# Side-chain swaps in a minibinder against a DUF3847 protein

The surface this binder covers runs along a target helix that mixes charged and nonpolar side chains, crosses a short loop and continues onto a leucine-rich helix. It belongs to a DUF3847 domain-containing protein from Actinomycetes, and the sequence shown may be just one domain.

Target sequence: MASQIEQRRKSLGGQIAQNTRWGHHEKAQEARRELHFLNAEEYIKNLVDSFPPLTPEQRDRLADLLRGA

The binder has 78 residues and three helices.

Starting design: SEELIEEFLEKFELAEEFLEPISPTSSPEQVEDLLKNLSGLSSAYNKGIESGNIEEAIEFATVDLDIFIRFIKEKANQ

Predicted complex (target, then binder):
Amino acid sequence: MASQIEQRRKSLGGQIAQNTRWGHHEKAQEARRELHFLNAEEYIKNLVDSFPPLTPEQRDRLADLLRGA
Amino acid sequence: SEELIEEFLEKFELAEEFLEPISPTSSPEQVEDLLKNLSGLSSAYNKGIESGNIEEAIEFATVDLDIFIRFIKEKANQ
Repeated sequence: MASQIEQRRKSLGGQIAQNTRWGHHEKAQEARRELHFLNAEEYIKNLVDSFPPLTPEQRDRLADLLRGA
Repeated sequence: SEELIEEFLEKFELAEEFLEPISPTSSPEQVEDLLKNLSGLSSAYNKGIESGNIEEAIEFATVDLDIFIRFIKEKANQ
């Protein structure tokens, strides 16, 4: 699982470099967007996992916000 | 582009609500990291408005907020 994600990051890095070198800027940008998503997903998951458990008040407020959204 | 801005602001307000309850009990590193991300998104958003590169900046900020909201919802179910 982690090994597949790291392989994907390396592949996207290579895609960015290669497409930029050959003037394929749309493909380079698509790779940048996907790489951003992978990095953000890992970083934010670790951040949220480090938070203390949500209080009942926090859970109720979240449920209300998602219901009204 | 107006819909994208409205979506960003709605998600930002949701994320901000979960910052306050965490601040008093969170480690300084956790709080600083979250504020850096939100401050960076706010800064990039403001620069995008001034320079006209707003759509990409909002797109990435919205992705970050979507990810944040998804994981906070999962944490709420634990």

Nothing here is measured in a lab: every structure and outcome is a computed prediction. In each trial, a script makes one swap in the baseline, meaning the best design so far. Only a swap that improves on the baseline is carried forward.

## Trial 1: Histidine in place of Lys73

Q: Is histidine in place of Lys73 a swap I'd regret ordering?

A: Not really; predicted binding is about the same, and the baseline stays. On the binder's third helix, lysine rests against target Leu66. Histidine touches target Leu62 as well, and binder Ile22 meets target Pro52, but these additions bring no clear benefit.

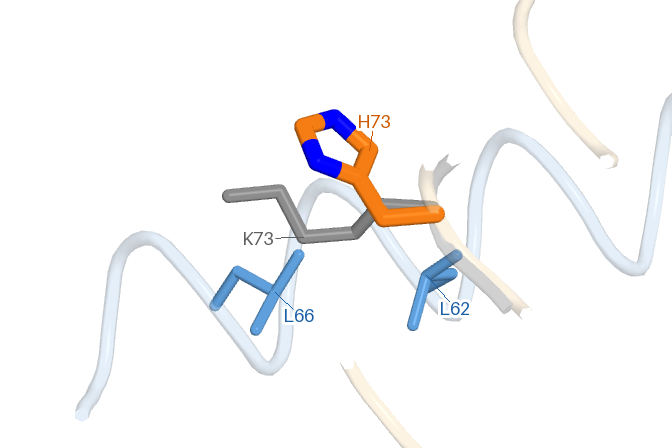
Histidine (orange) in place of Lys73 (gray), with target Leu62 and Leu66 (blue). Each close-up shows one of several predicted models, with close polar atoms joined by dashes; the description keeps to bonds found in a majority of the models.

## Trial 2: Glycine in place of Ile67

Q: Is glycine in place of Ile67 expected to enhance or reduce affinity?

A: It is expected to reduce it sharply, and is discarded. Isoleucine, on the third helix, nestles among target Phe37, Ala40, Glu41 and Ile44. The variant cannot be placed reliably on the target. Glycine probably leaves that space empty and may also loosen the helix.

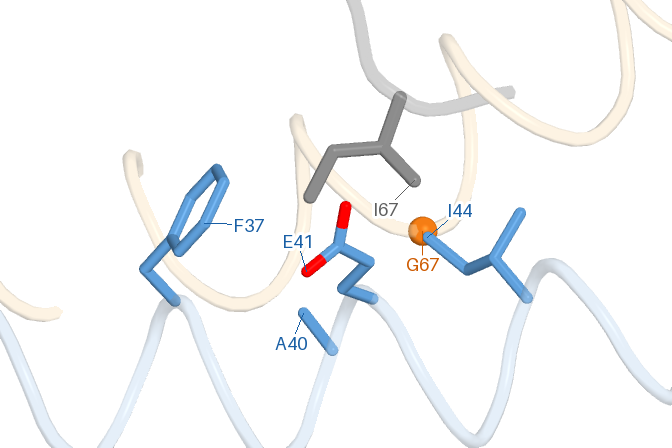
Glycine in place of Ile67, overlaid on the earlier pose, with target Phe37, Ala40, Glu41 and Ile44.

## Trial 3: Arginine in place of Ile67

Q: Does the binder gain or lose affinity with arginine in place of Ile67?

A: It is predicted to lose a great deal, so isoleucine stays. No dependable arrangement of the complex emerges. A long, charged side chain plausibly suits the largely nonpolar patch around target Phe37, Ala40 and Ile44 poorly, even with Glu41 nearby.

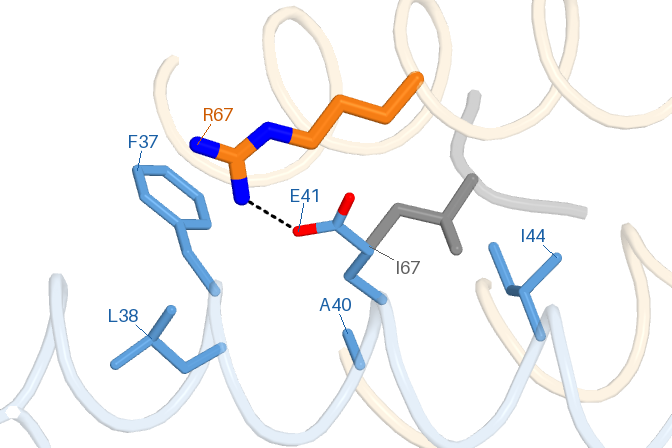
Arginine in place of Ile67, with target Phe37, Leu38, Ala40, Glu41 and Ile44.

## Trial 4: Isoleucine in place of Pro21

Q: With isoleucine in place of Pro21, does the binder hold on as well as before?

A: Yes, and even better in the prediction, making this the new baseline. Proline, in the first helix, only grazes target Gln58 and Arg61. Isoleucine presses against both and Leu62, with a backbone hydrogen bond to Gln58.

Binder Leu14, Thr25 and Ser26 also gain contacts with target Ala69, Gln58 and Phe51, respectively, while binder Ile72 leaves Phe51. The benefit may come from added nonpolar surface, from removing a helix-disrupting proline, or both.

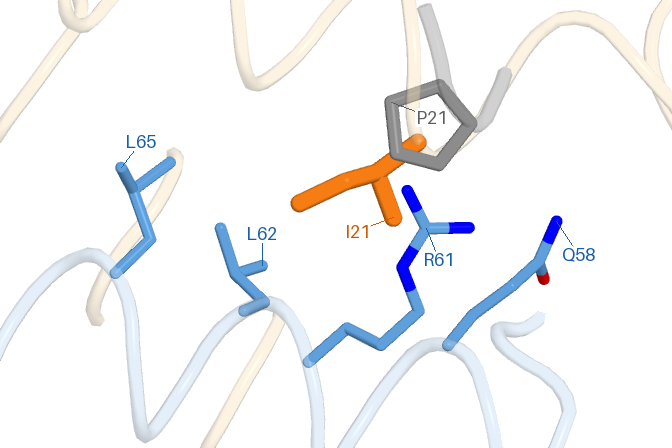
Isoleucine in place of Pro21, the old binder overlaid on the new pose, with target Gln58, Arg61, Leu62 and Leu65.

## Trial 5: Serine in place of Gln30

Q: As far as binding goes, would I regret serine in place of Gln30?

A: Not really; computed binding hardly moves, and the baseline stands. Glutamine, on the second helix, hydrogen-bonds to the backbone of target Ser50 and leans on Phe51. The shorter serine keeps only the Phe51 contact, suggesting that the hydrogen bond contributes little.

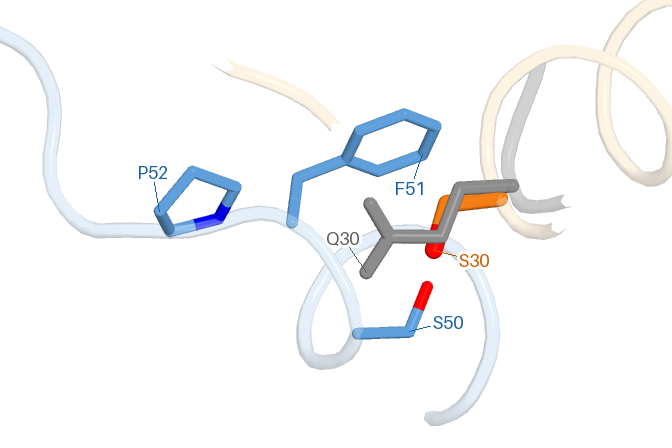
Serine in place of Gln30, with target Ser50, Phe51 and Pro52.

## Trial 6: Asparagine in place of Gln30

Q: Should asparagine in place of Gln30 raise or lower affinity?

A: It is expected to do neither, so glutamine remains. Asparagine offers the same amide on a shorter arm, preserving both the hydrogen bond to target Ser50 and the contact with Phe51.

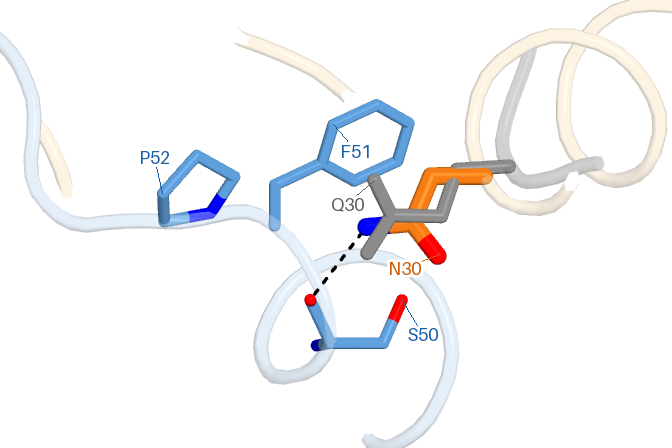
Asparagine in place of Gln30, with target Ser50, Phe51 and Pro52.

## Trial 7: Tryptophan in place of Phe71

Q: Can you tell me whether tryptophan in place of Phe71 gains or loses affinity?

A: It loses predicted affinity and is dropped. Phenylalanine, on the third helix, lies across target Glu41, Ile44, Lys45 and Val48, whereas tryptophan meets only the last two. Binder Phe68 also leaves target Leu47, although binder Asn37 gains a hydrogen bond and packing with target Tyr43. The double ring may be too bulky to settle here.

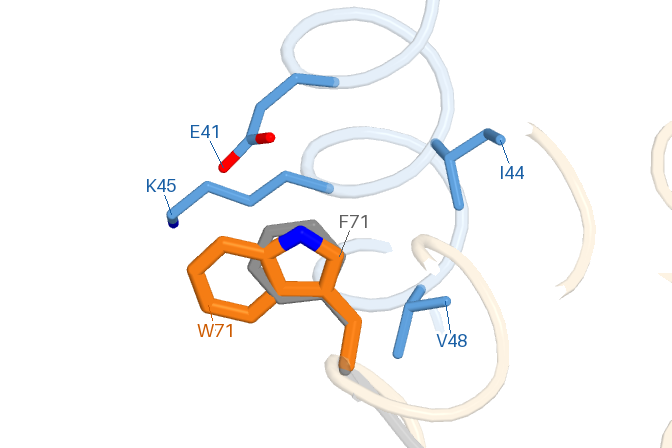
Tryptophan in place of Phe71, with target Glu41, Ile44, Lys45 and Val48.

## Trial 8: Aspartate in place of Ala76

Q: Does the binder keep its grip with aspartate in place of Ala76?

A: No, it is modelled to hold on less well, so alanine stays. At this end of the third helix, either residue touches target Leu62 and makes a backbone hydrogen bond to Arg59. Elsewhere, binder Phe68 and Lys75 lose target Leu47 and Leu54, respectively. The unchanged local contacts do not explain the result, though a charge beside leucine may be costly.

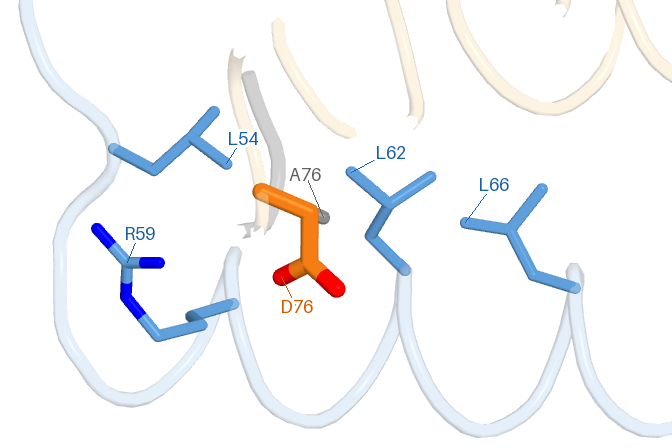
Aspartate in place of Ala76, with target Leu54, Arg59, Leu62 and Leu66.

## Trial 9: Methionine in place of Phe60

Q: Would I be sorry to have ordered methionine in place of Phe60?

A: Not really; predicted binding is similar, and the baseline is retained. Both side chains reach from the third helix to target Arg33 and His36, so a ring seems unnecessary. Binder Phe68 parts from target Leu47 without evident cost.

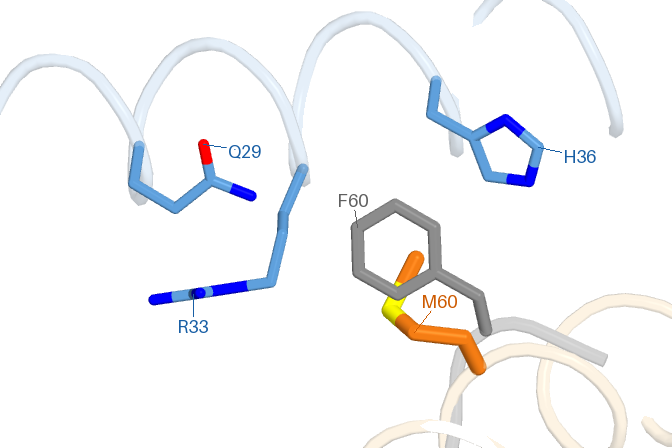
Methionine in place of Phe60, with target Gln29, Arg33 and His36.

## Trial 10: Alanine in place of Glu17

Q: Is alanine in place of Glu17 likely to be affinity-enhancing or affinity-reducing?

A: It is expected to be neither, and is not kept. Alanine touches target Leu65 from the first helix, as glutamate does, which suggests that the acidic group adds little.

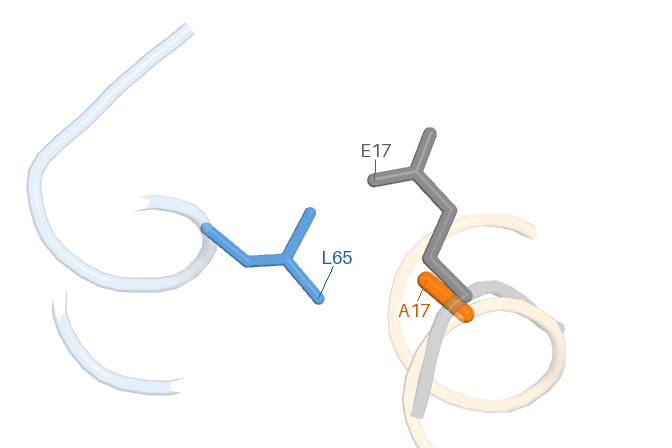
Alanine in place of Glu17, with target Leu65.

## Trial 11: Isoleucine in place of Phe18

Q: Is affinity gained or lost with isoleucine in place of Phe18?

A: A gain is predicted, and this variant becomes the baseline. Phenylalanine, on the first helix, contacts target Leu62, while isoleucine reaches both Leu62 and Leu66. Binder Ile72 picks up target Val48, though binder Ser26 and Phe68 lose target Phe51 and Leu47, respectively. A smaller, branched side chain may mesh with the leucines better than a flat ring.

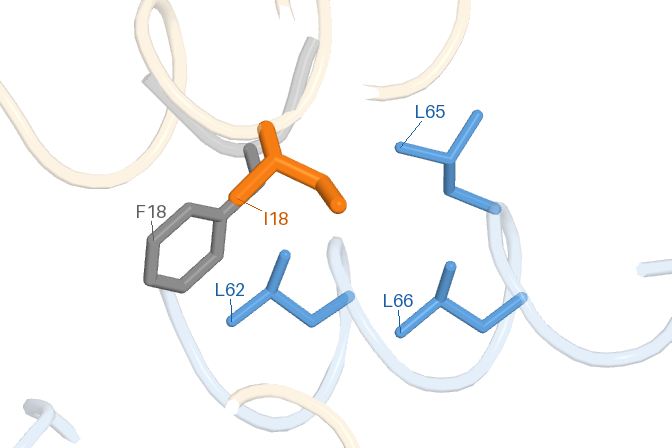
Isoleucine in place of Phe18, with target Leu62, Leu65 and Leu66.

## Trial 12: Histidine in place of Phe60

Q: Is the target held as firmly with histidine in place of Phe60?

A: Yes, about as firmly in the prediction; the baseline stays. Phenylalanine now lies against target Arg32, Arg33 and His36. Histidine retains only the packing and backbone hydrogen bond with His36, so the arginine contacts appear dispensable at this position.

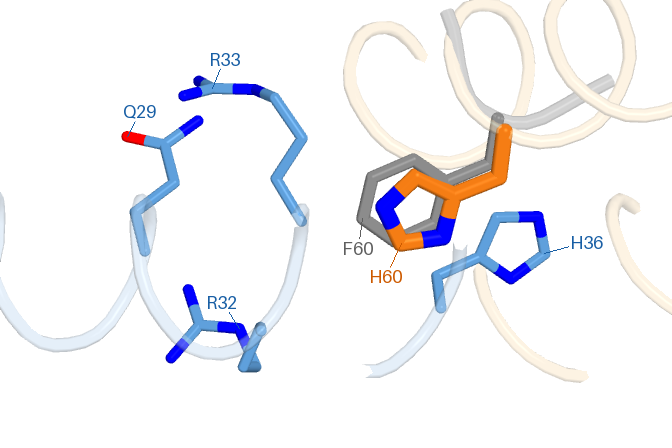
Histidine in place of Phe60, with target Gln29, Arg32, Arg33 and His36.

## Trial 13: Leucine in place of Val63

Q: Is leucine in place of Val63 an order I'd regret?

A: Not really; modelled binding is level, and valine remains. Valine, on the third helix, touches target His36, whereas leucine touches Phe37 instead. Exchanging one aromatic neighbour for another looks like an even trade.

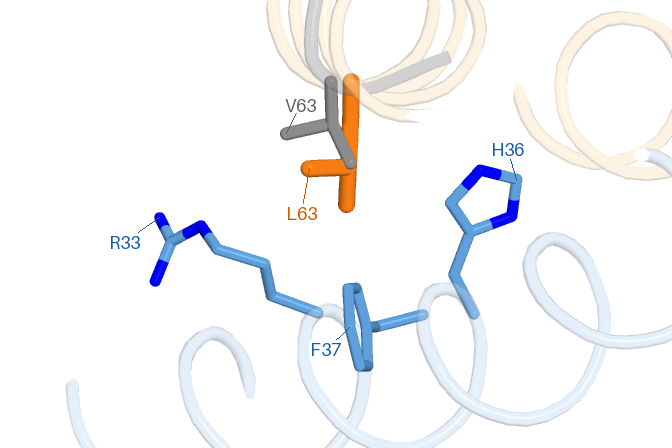
Leucine in place of Val63, with target Arg33, His36 and Phe37.

## Trial 14: Leucine in place of Ser26

Q: Is leucine in place of Ser26 expected to strengthen or weaken binding?

A: It is expected to strengthen it, and joins the baseline. Serine, in the loop after the binder's first helix, scarcely reaches target Phe51 and Pro52. Leucine settles against both, probably covering a nonpolar part of the target's loop that the small, polar serine leaves exposed.

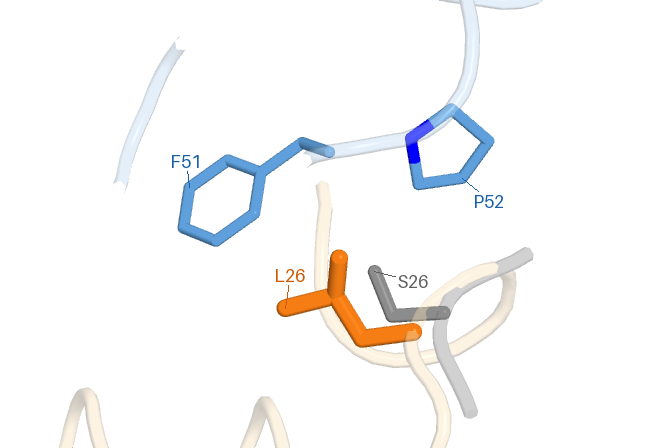
Leucine in place of Ser26, with target Phe51 and Pro52.

## Trial 15: Tyrosine in place of Ile67

Q: Does the variant with tyrosine in place of Ile67 gain or lose affinity?

A: It loses computed affinity and is set aside. Tyrosine keeps target Ala40, Glu41 and Ile44 but gives up Phe37, which binder Val63 now touches. Binder Asp64 loses target Ile44, and the salt bridge from binder Arg70 to target Glu41 disappears. The large ring may disturb the fit of its neighbours.

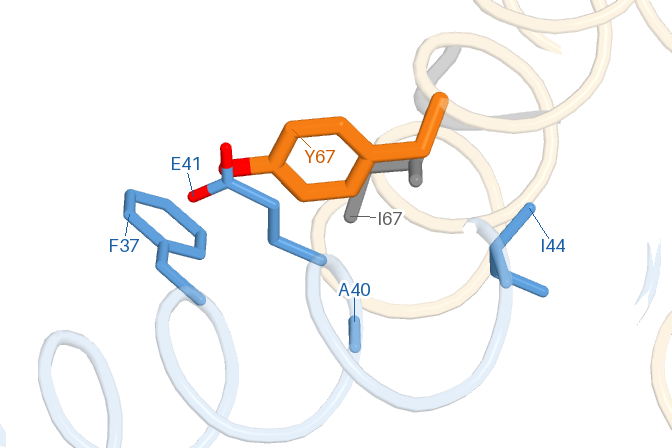
Tyrosine in place of Ile67, with target Phe37, Ala40, Glu41 and Ile44.

## Trial 16: Methionine in place of Val63

Q: With methionine in place of Val63, does the binder still hold on as well?

A: Yes, just as well by prediction, leaving the baseline unchanged. The longer methionine adds target Arg33 and Phe37 to valine's His36 contact. However, binder Glu59 stops packing against target Arg33, and binder Phe60 loses its backbone hydrogen bond to target His36. The gains and losses may cancel.

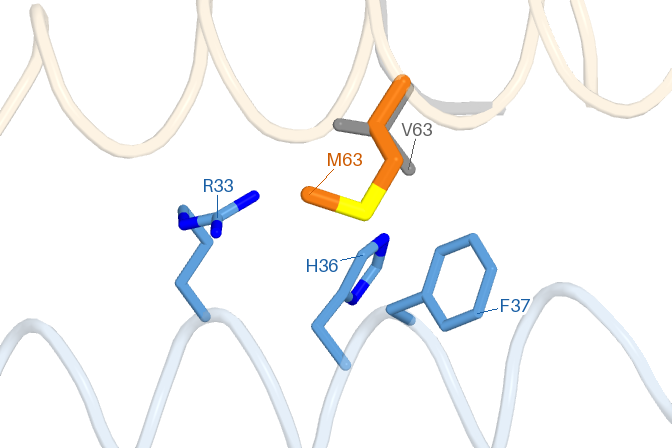
Methionine in place of Val63, with target Arg33, His36 and Phe37.

## Trial 17: Histidine in place of Lys73

Q: On the current baseline, would I regret ordering histidine in place of Lys73?

A: Not really; predicted binding again stays level, and lysine remains. This time both residues touch only target Leu66, a contact that either seems able to supply.

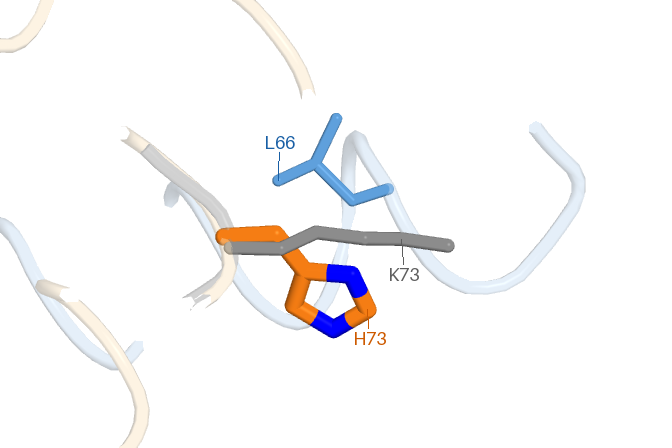
Histidine in place of Lys73, with target Leu66.

## Trial 18: Serine in place of Glu59

Q: Should serine in place of Glu59 enhance or reduce affinity?

A: Neither is expected, so the baseline stands. Glutamate, on the third helix, lies against target Arg33 and forms a salt bridge with it. Serine makes no lasting target contact, and the bridge from binder Glu56 to target Arg32 also goes. Such charge pairs may be worth little when water competes for them.

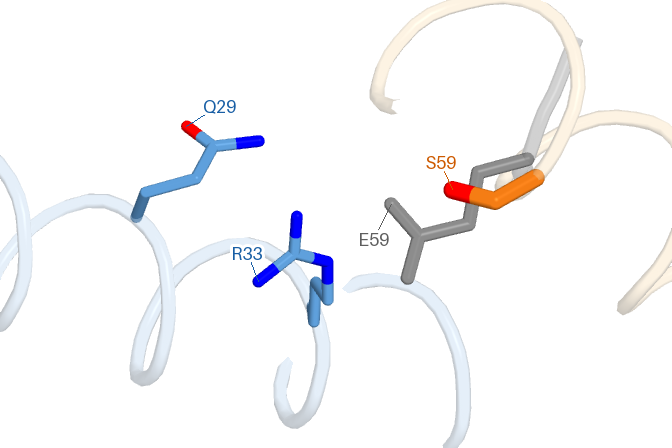
Serine in place of Glu59, with target Gln29 and Arg33.

## Trial 19: Tyrosine in place of Phe71

Q: Can you tell me whether affinity rises or falls with tyrosine in place of Phe71?

A: Neither; predicted affinity is about the same, and phenylalanine stays. Tyrosine keeps the contacts with target Glu41, Lys45 and Val48, loses Ile44 and adds a hydrogen bond to Glu41. A single ring seems to fit, with the new bond perhaps offsetting the lost packing.

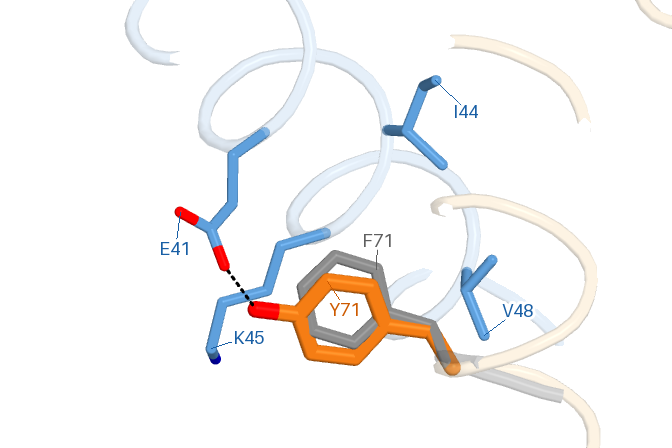
Tyrosine in place of Phe71, with target Glu41, Ile44, Lys45 and Val48.

## What this target wants from a binder

The best design overall carries isoleucine in place of Phe18, isoleucine in place of Pro21 and leucine in place of Ser26. It ranks far above the start, with a confidently predicted interface.

Final design: SEELIEEFLEKFELAEEILEIISPTLSPEQVEDLLKNLSGLSSAYNKGIESGNIEEAIEFATVDLDIFIRFIKEKANQ

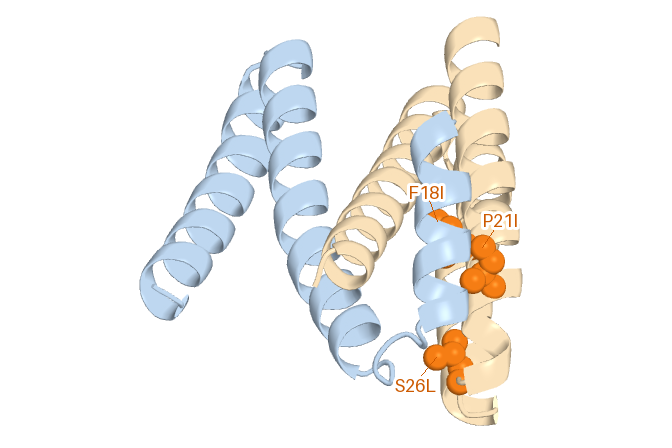
The whole final complex, with the target pale blue, the binder pale orange and side chains that differ from the start as orange spheres.

The predictions favor nonpolar side chains sized to their sites. Binder Ile18 and Ile21 meet around target Leu62, although the Ile18 contact with target Leu66 is absent from the final model. Binder Leu26 covers target Phe51 and Pro52.

On the binder's third helix, the predictions favor isoleucine at 67, between target Phe37 and Ile44, and phenylalanine or tyrosine at 71, against target Lys45 and Val48. Alanine is preferred to aspartate at 76. Binder positions 17, 30, 59, 60, 63 and 73 tolerate the swaps tried, and an extra contact or salt bridge there brings no clear predicted advantage.

The swaps to avoid, by these predictions, are glycine and arginine at binder position 67 above all, followed by tyrosine at 67, tryptophan at 71 and aspartate at 76.